# Changing a nanobody against ribosomal protein bS20

The target was bacterial small ribosomal subunit protein bS20: MPNTKSALRALRKSERRRLRNQAHRSRMRTFIKRACAALEAAAKGNLSVDEAQRAVYVACRIIDKTASKGVIKKNTAARYKSRLMQKLNALIHQKAVVEAA

The starting nanobody, numbered sequentially along its chain: QWQLVESGGGLVQAGGSLRLSCTASGFTFRFDWMGWYRQTAGNEREWVAWISSSGLAGYADSVKGRFTISRDNAKNTVYLQMNSLKPEDTAVYYCAADRIDRESFDITEYWGQGTPVTVSS

Modelled complex:
């Protein structure tokens, strides 16, 4: 009986955590997609660099919050942020070169 | 008090069109993003489309080419034009809006009550 109650309690805890983690990942993915769309639009001149930068910073904040909740690993969070920041820096560099020309 | 009120839902035959509207009232600010989600019984809400205050739009793959999102910032209203509707589009459609703090980047989300859409075959 003690092993059965302990096993059931562990199963319920694991299930609640899994559902919560799925929701956090889904929200994180939404903001990553928004940031990528903003970067693409800004590269085409259809959105300001400032708006794309804000979208990237919002996504990075959500990635960090998701990692702090243990939903994704720190290495995964660093990789996601690094990819977004590389795109942003390339956009900023592209814009600076055009303005100087 | 604030409200997000959806309208325009209803029953339509496959291949038909509907236009959803969502008007925000009681807010003293403009939302950074507005959008639409949908939900069928027993499932999580599914993202459909979003649009920023500057007009940047994004769509789920399942609705690209058929749905068009737009917004009127002066009226605090977002629209979803749904064309070439399929039975699979049957769901409760929810208006969503968010505001992003410019200093902290904290996000506050607001949700409407939903408007049902039924597409008959």
């Amino acid at each position: 009986m003690p092993n059965t109650k302990s096993a059931l309690r562990a199963l319920r805890k694991s299930e609640r955590r899994r559902l919560r983690n799925q929701a956090h990942r889904s929200r994180m993915r939404t903001f990553i997609k928004r940031a990528c769309a903003a970067l693409e639009a800004a590269a085409k001149g259809n959105l300001s660099v400032d708006e794309a930068q804000r979208a990237v910073y919002v996504a990075c904040r959500i990635i960090d919050k998701t990692a702090s909740k243990g939903v994704i690993k720190k290495n995964t969070a660093a990789r996601y942020k690094s990819r977004l920041m590389q795109k942003l820096n390339a956009l900023i560099h592209q814009k600076a070169v055009v303005e100087a020309a | 008090q604030w409200q997000l009120v959806e309208s325009g839902g209803g029953l339509v035959q496959a291949g038909g069109s509907l236009r959803l509207s969502c008007t925000a009232s009681g807010f003293t600010f403009r939302f950074d993003w507005m959008g639409w989600y949908r939900q069928t019984a027993g499932n999580e809400r599914e993202w459909v489309a979003w649009i920023s205050s500057s007009g940047l739009a994004g769509y789920a793959d399942s609705v690209k080419g058929r749905f068009t999102i737009s917004r009127d910032n002066a009226k605090n209203t977002v629209y979803l034009q749904m064309n070439s509707l399929k039975p699979e589009d049957t769901a409760v459609y929810y208006c969503a809006a968010d505001r992003i703090d410019r200093e902290s980047f904290d996000i506050t989300e607001y949700w409407g009550q939903g408007t049902p859409v039924t597409v008959s075959s």

Every structure and effect here comes from a computed prediction of the interface, not a measurement.

## 1. D98F

The model said D98F greatly weakened the interface. In the parent, the best design so far, D98 in the CDR3 loop formed a salt bridge with target R34. Phenylalanine cannot pair with that positive charge, which may explain why the mutant had no reliable pose.

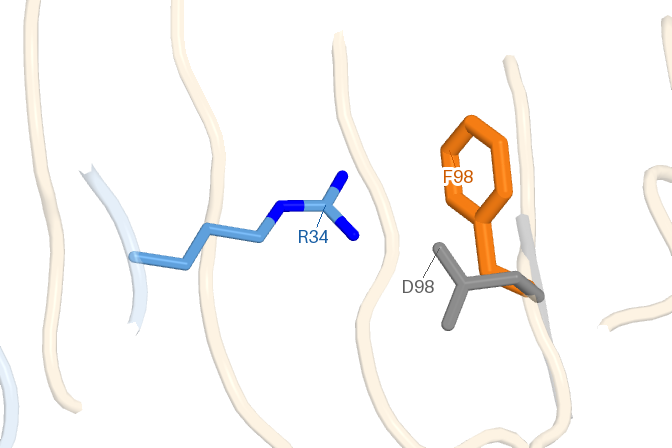
D98F laid onto the parent's pose, with the old side chain gray, the new one orange and target R34 blue. These views use one predicted model apiece and draw its polar contacts as dashes; only those that persist from model to model count as bonds in the text.

## 2. I100F

Predicted affinity after I100F was sharply reduced. I100, also in CDR3, had rested against target V58, but the mutant could not be placed with confidence. Both side chains are hydrophobic, so the ring's size or shape may have been the problem.

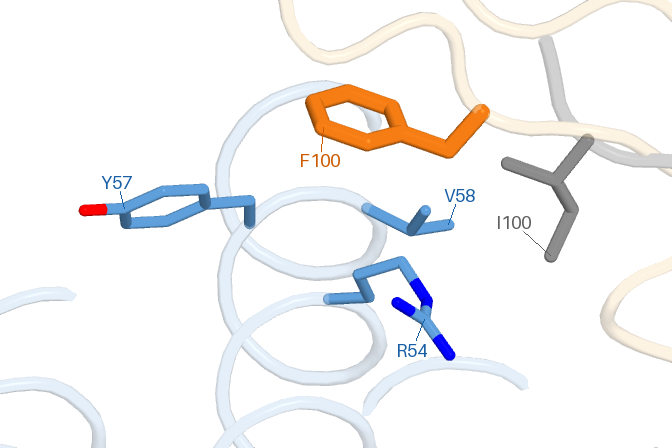
I100F with target R54, Y57 and V58.

## 3. G58I

G58I moved the design into a much better class of predicted affinity. G58 in CDR2 had made no steady contact, whereas isoleucine packed against target R34 and A37, and binder W47 gained contact with target K33. The added side chain probably filled empty space beside alanine's methyl group and arginine's hydrocarbon stem. This mutant became the parent.

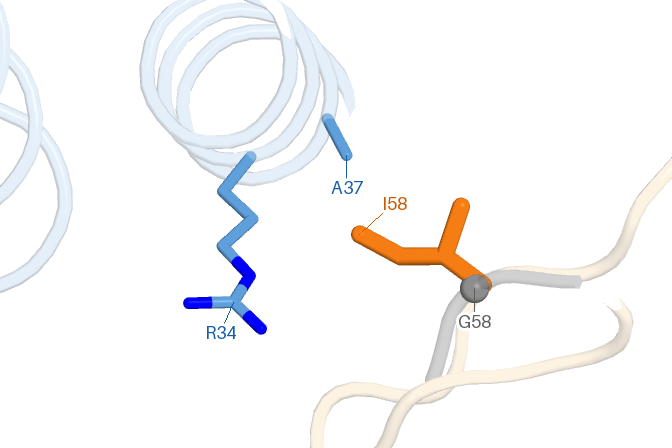
G58I with target R34 and A37.

## 4. D98F

On the new parent, D98F was a probable large impairment. The salt bridge to target R34 was removed again, and no trustworthy pose emerged. The extra packing from binder I58 apparently could not compensate.

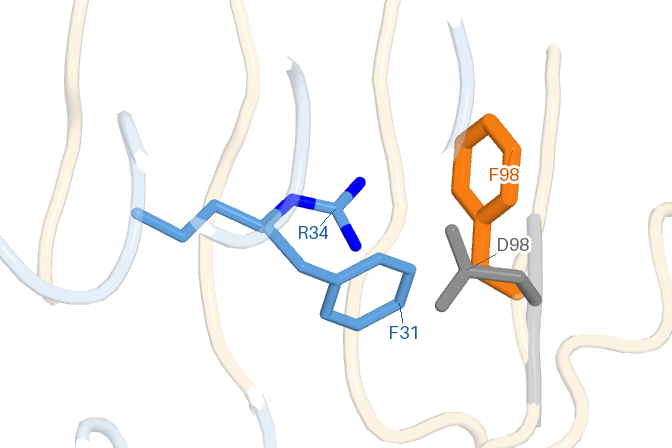
D98F laid onto the parent's pose, with target F31 and R34.

## 5. W33D

In the modelled complex, W33D bound far less favorably than the parent. W33 in CDR1 had lain against target R34, and the mutant had no clear placement. An acid might seem a natural partner for arginine, but tryptophan's broad ring probably offered a surface that short aspartate could not replace.

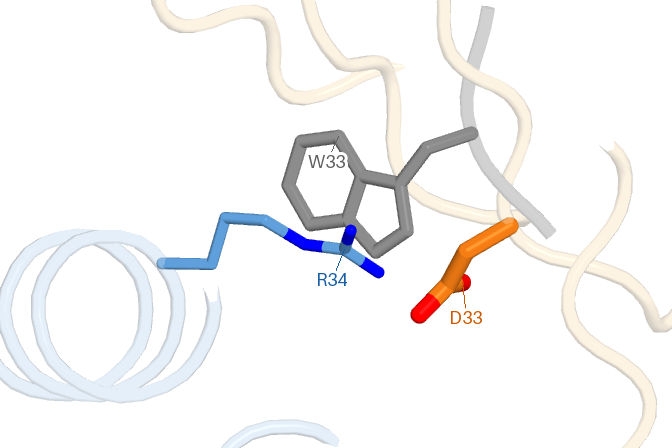
W33D with target R34.

## 6. W33Q

Basically, W33Q pushed predicted binding far downward. Glutamine traded the ring's packing on target R34 for a hydrogen bond to it. Binder W47 and F105 gained contacts, but binder W50 lost target T30 and K33, and binder L56 lost target A37. A polar link seemed a poor substitute for the aromatic face.

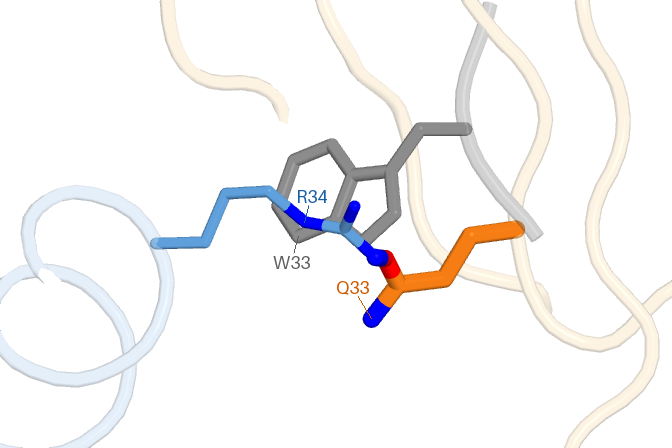
W33Q with target R34.

## 7. F105W

According to the model, F105W left the interface about as strong as before. F105 in CDR3 touched target V58 and R61, and tryptophan extended that reach to R54 and Y57. Meanwhile, binder L56 lost contact with target A37. The wider footprint brought no clear benefit, and F105 stayed.

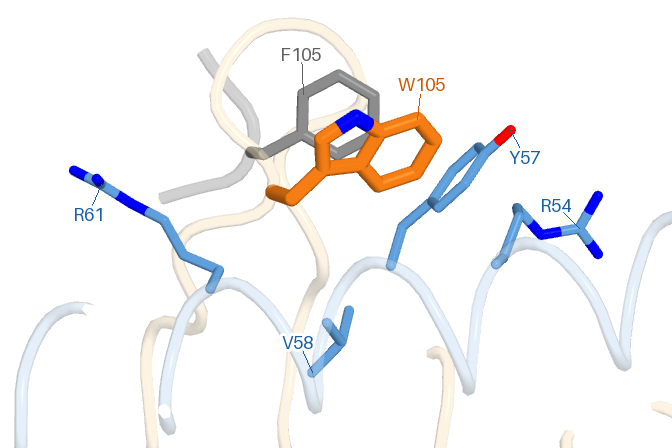
F105W with target R54, Y57, V58 and R61, the parent laid onto the mutant's pose.

## 8. I100E

Computed affinity after I100E was essentially unchanged. Isoleucine had packed against target F31 and V58; glutamate kept the V58 contact and formed salt bridges with target R34 and R54. Elsewhere, packing was both gained and lost, and binder S104 lost a backbone hydrogen bond to target K65. These shifts may have cancelled out, and I100 was retained.

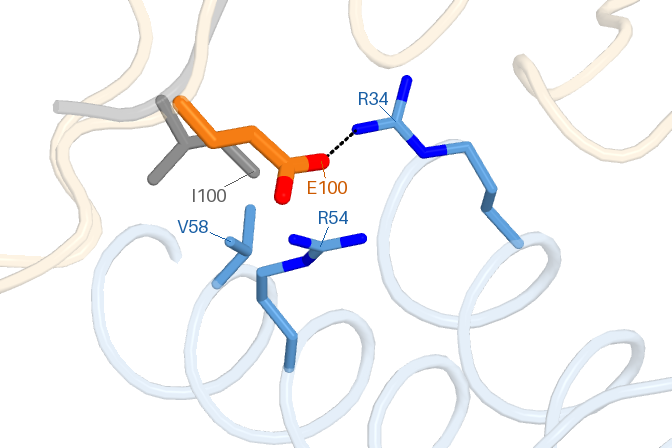
I100E with target R34, R54 and V58, the parent laid onto the mutant's pose.

## 9. F105E

F105E stayed in the parent's class of predicted affinity and was not kept. Glutamate gave up the ring's contact with target V58, but still lay against target R61 and added a salt bridge to it. Here, charge pairing plausibly made up for lost hydrophobic contact.

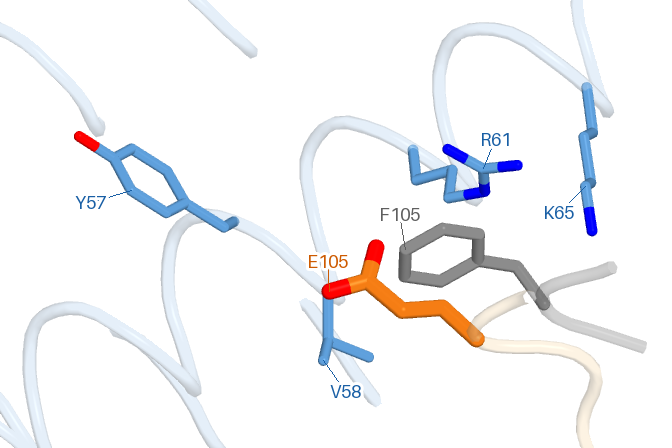
F105E with target Y57, V58, R61 and K65.

## 10. I107R

The prediction for I107R was a probable impairment. I107 in CDR3 had nestled against target R27, F31 and I62, with a backbone hydrogen bond to R27. Arginine kept only the F31 packing and brought positive charge near target R27 and R34. Binder E109 also lost its salt bridge to target R27. Repulsion and lost packing probably both contributed.

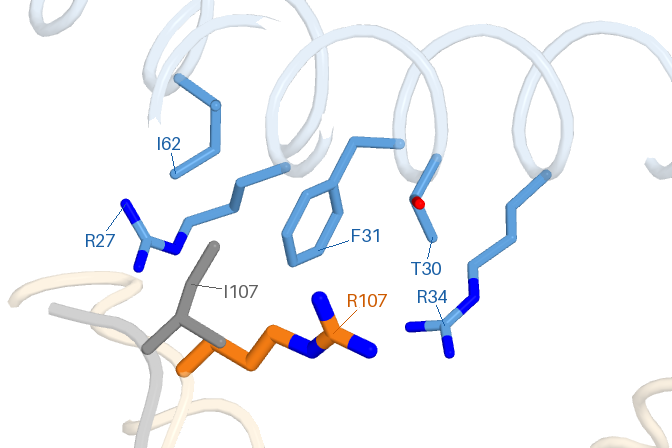
I107R with target R27, T30, F31, R34 and I62.

## 11. S52R

The S52R mutant was modelled as binding less favorably than the parent. S52 in CDR2 had only grazed target E51. Arginine formed a salt bridge there, but also approached positively charged target R54. Hydrogen bonds from binder S54 to target E51 and binder S104 to target K65 disappeared, so the new bridge seemingly cost more than it returned.

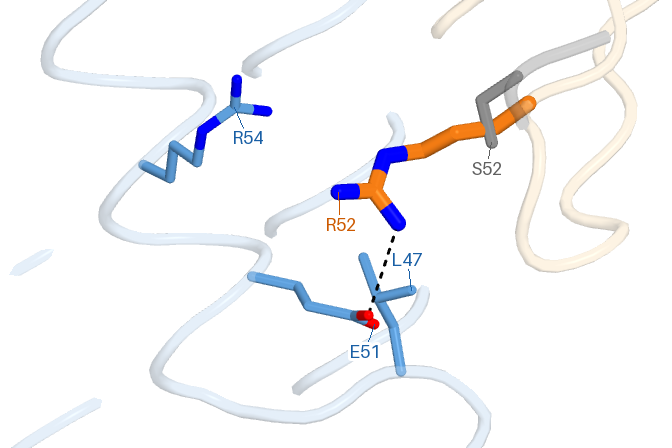
S52R with target L47, E51 and R54.

## 12. L56I

Put simply, L56I pushed predicted binding upward. In CDR2, leucine had touched target A37 and A38, while isoleucine reached A37, A41 and L47. Branching closer to the backbone may have suited this hydrophobic patch.

Binder W47 and I58 also gained packing on target T30 and K33, respectively, as binder W50 lost both. The change was carried forward, even though binder S54 lost its hydrogen bond and binder K64 came near the like-charged target K33.

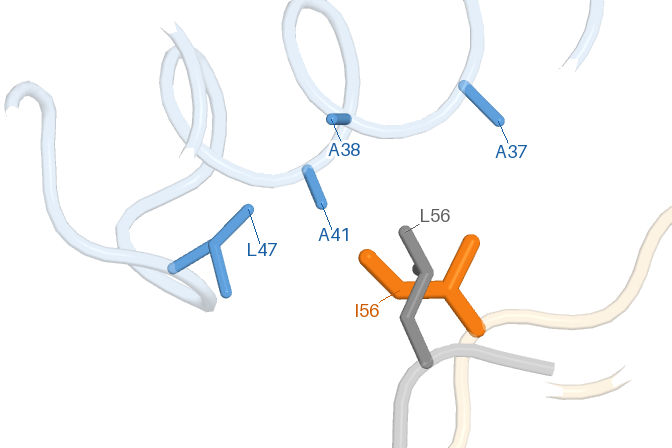
L56I with target A37, A38, A41 and L47.

## 13. I58N

The model said I58N severely weakened the interface. In the parent, now carrying G58I and L56I, I58 leaned on target K33 and R34. Asparagine, similar in size but polar, gave no dependable pose, suggesting that the position's value lay in hydrophobic contact with those long side chains.

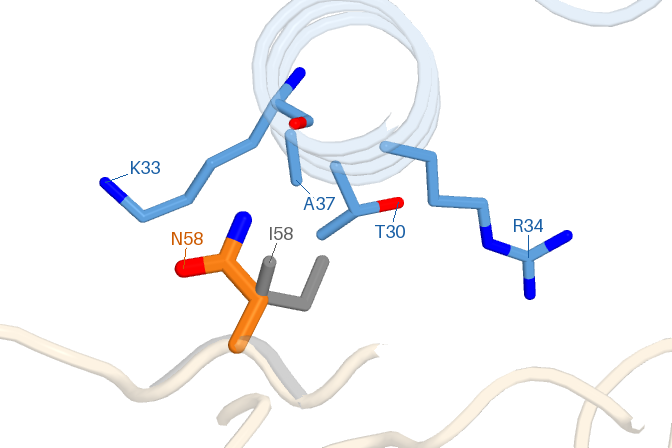
I58N laid onto the parent's pose, with target T30, K33, R34 and A37.

## 14. D98F

Expected affinity after D98F fell steeply on this parent too. With the salt bridge to target R34 gone, the binder's placement was again uncertain. The same result in three backgrounds suggested that D98 was an anchor, although phenylalanine alone could not separate lost charge from added bulk.

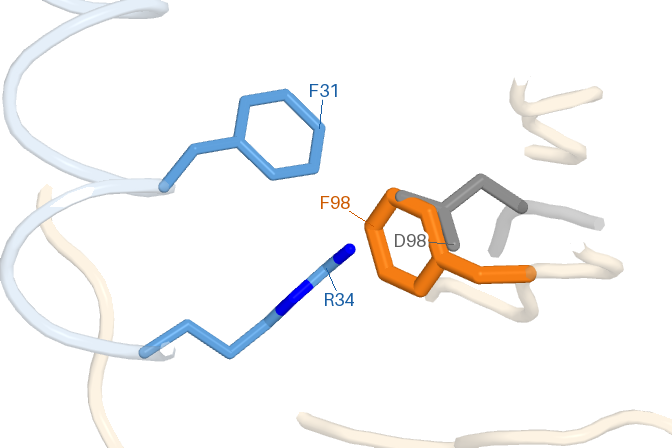
D98F with target F31 and R34.

## 15. W33R

Predicted affinity for W33R was badly compromised. The ring that had covered target R34 was gone, and no convincing pose remained. Repulsion between arginines may have contributed, but acidic and neutral replacements had also fared poorly, pointing to loss of the ring as the shared cause.

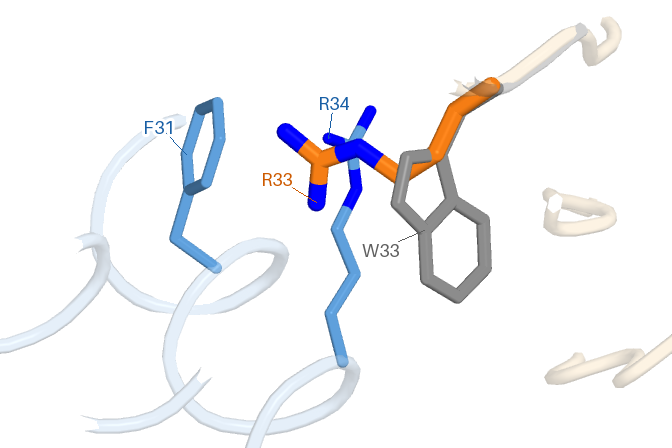
W33R laid onto the parent's pose, with target F31 and R34.

## 16. I107V

I107V was a probable wash and was not adopted. The shorter valine kept contact with target F31 but no longer reached I62. Binder D106 gained a salt bridge to target K65, while binder R102 lost one to target E51. The site appeared to tolerate a smaller hydrophobic residue better than arginine.

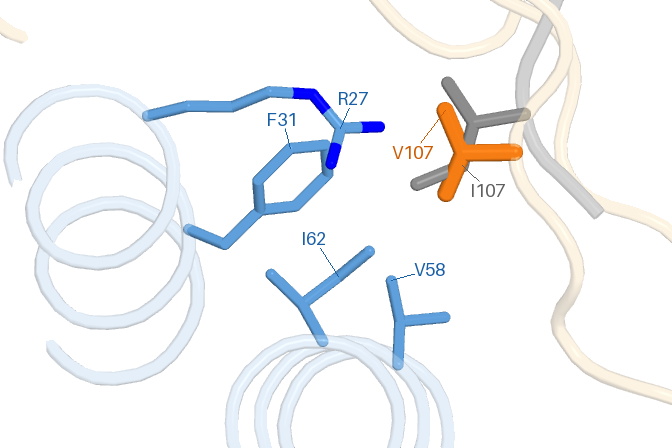
I107V with target R27, F31, V58 and I62.

## 17. F105Y

In the computed complex, F105Y bound about as favorably as the parent. Tyrosine preserved phenylalanine's packing on target Y57 and V58 and added R54. As with tryptophan, extra reach gave no clear advantage, so the parent stood.

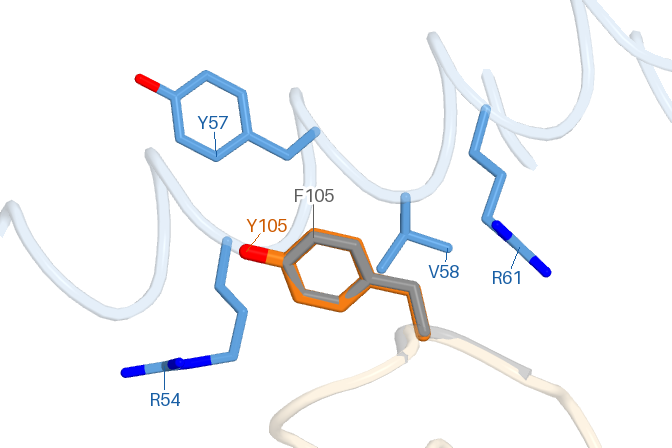
F105Y with target R54, Y57, V58 and R61.

## 18. W50N

Basically, W50N moved predicted binding nowhere, and it was not kept. W50 in CDR2 had packed against target R34, and asparagine hydrogen-bonded to it instead. A similar trade had been very costly at binder position 33; the contacts alone did not explain the difference.

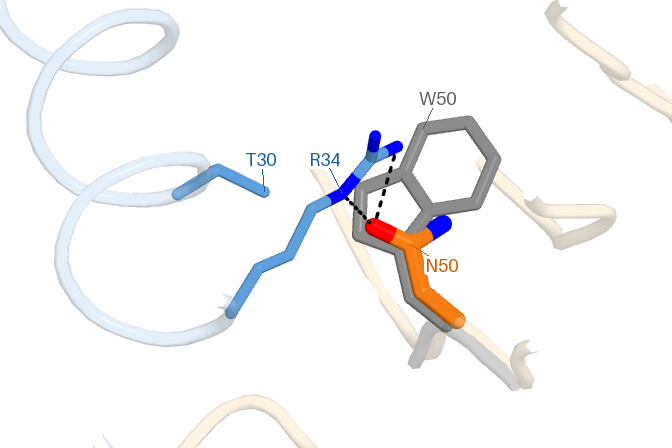
W50N with target T30 and R34.

## What bS20 wants from a binder

The best design carried G58I and L56I, had a confidently predicted interface and ranked far above the start: QWQLVESGGGLVQAGGSLRLSCTASGFTFRFDWMGWYRQTAGNEREWVAWISSSGIAIYADSVKGRFTISRDNAKNTVYLQMNSLKPEDTAVYYCAADRIDRESFDITEYWGQGTPVTVSS

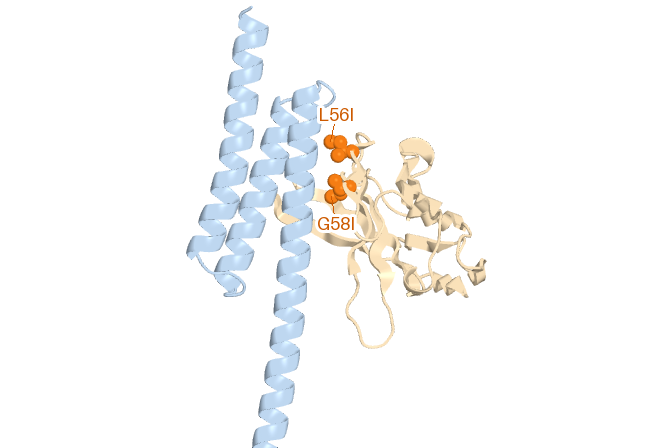
The final complex, with the target pale blue, the binder pale orange and the changed side chains, I56 and I58, as orange spheres.

The predictions favor a binder built around target R34, with an acid at binder position 98, tryptophan at 33 and hydrophobic isoleucine at 58. Isoleucine at 56 extends that surface toward target A37, A41 and L47. Both improvements were hydrophobic changes in CDR2.

In CDR3, they favor isoleucine or valine at 107 against target F31. Binder D106 and E109 paired with target R61 and R27, though neither was varied. Other binder positions look more forgiving: 105 accepted other aromatics or glutamate, 100 accepted glutamate, and 50 accepted asparagine, all without clear gain.

The predictions argue against phenylalanine at binder positions 98 and 100, polar replacements at 33 and 58, and arginine at 52 or 107, where it approaches the target's own arginines. New salt bridges and hydrogen bonds did not guarantee better predicted binding, so each should be weighed against the contacts it displaces.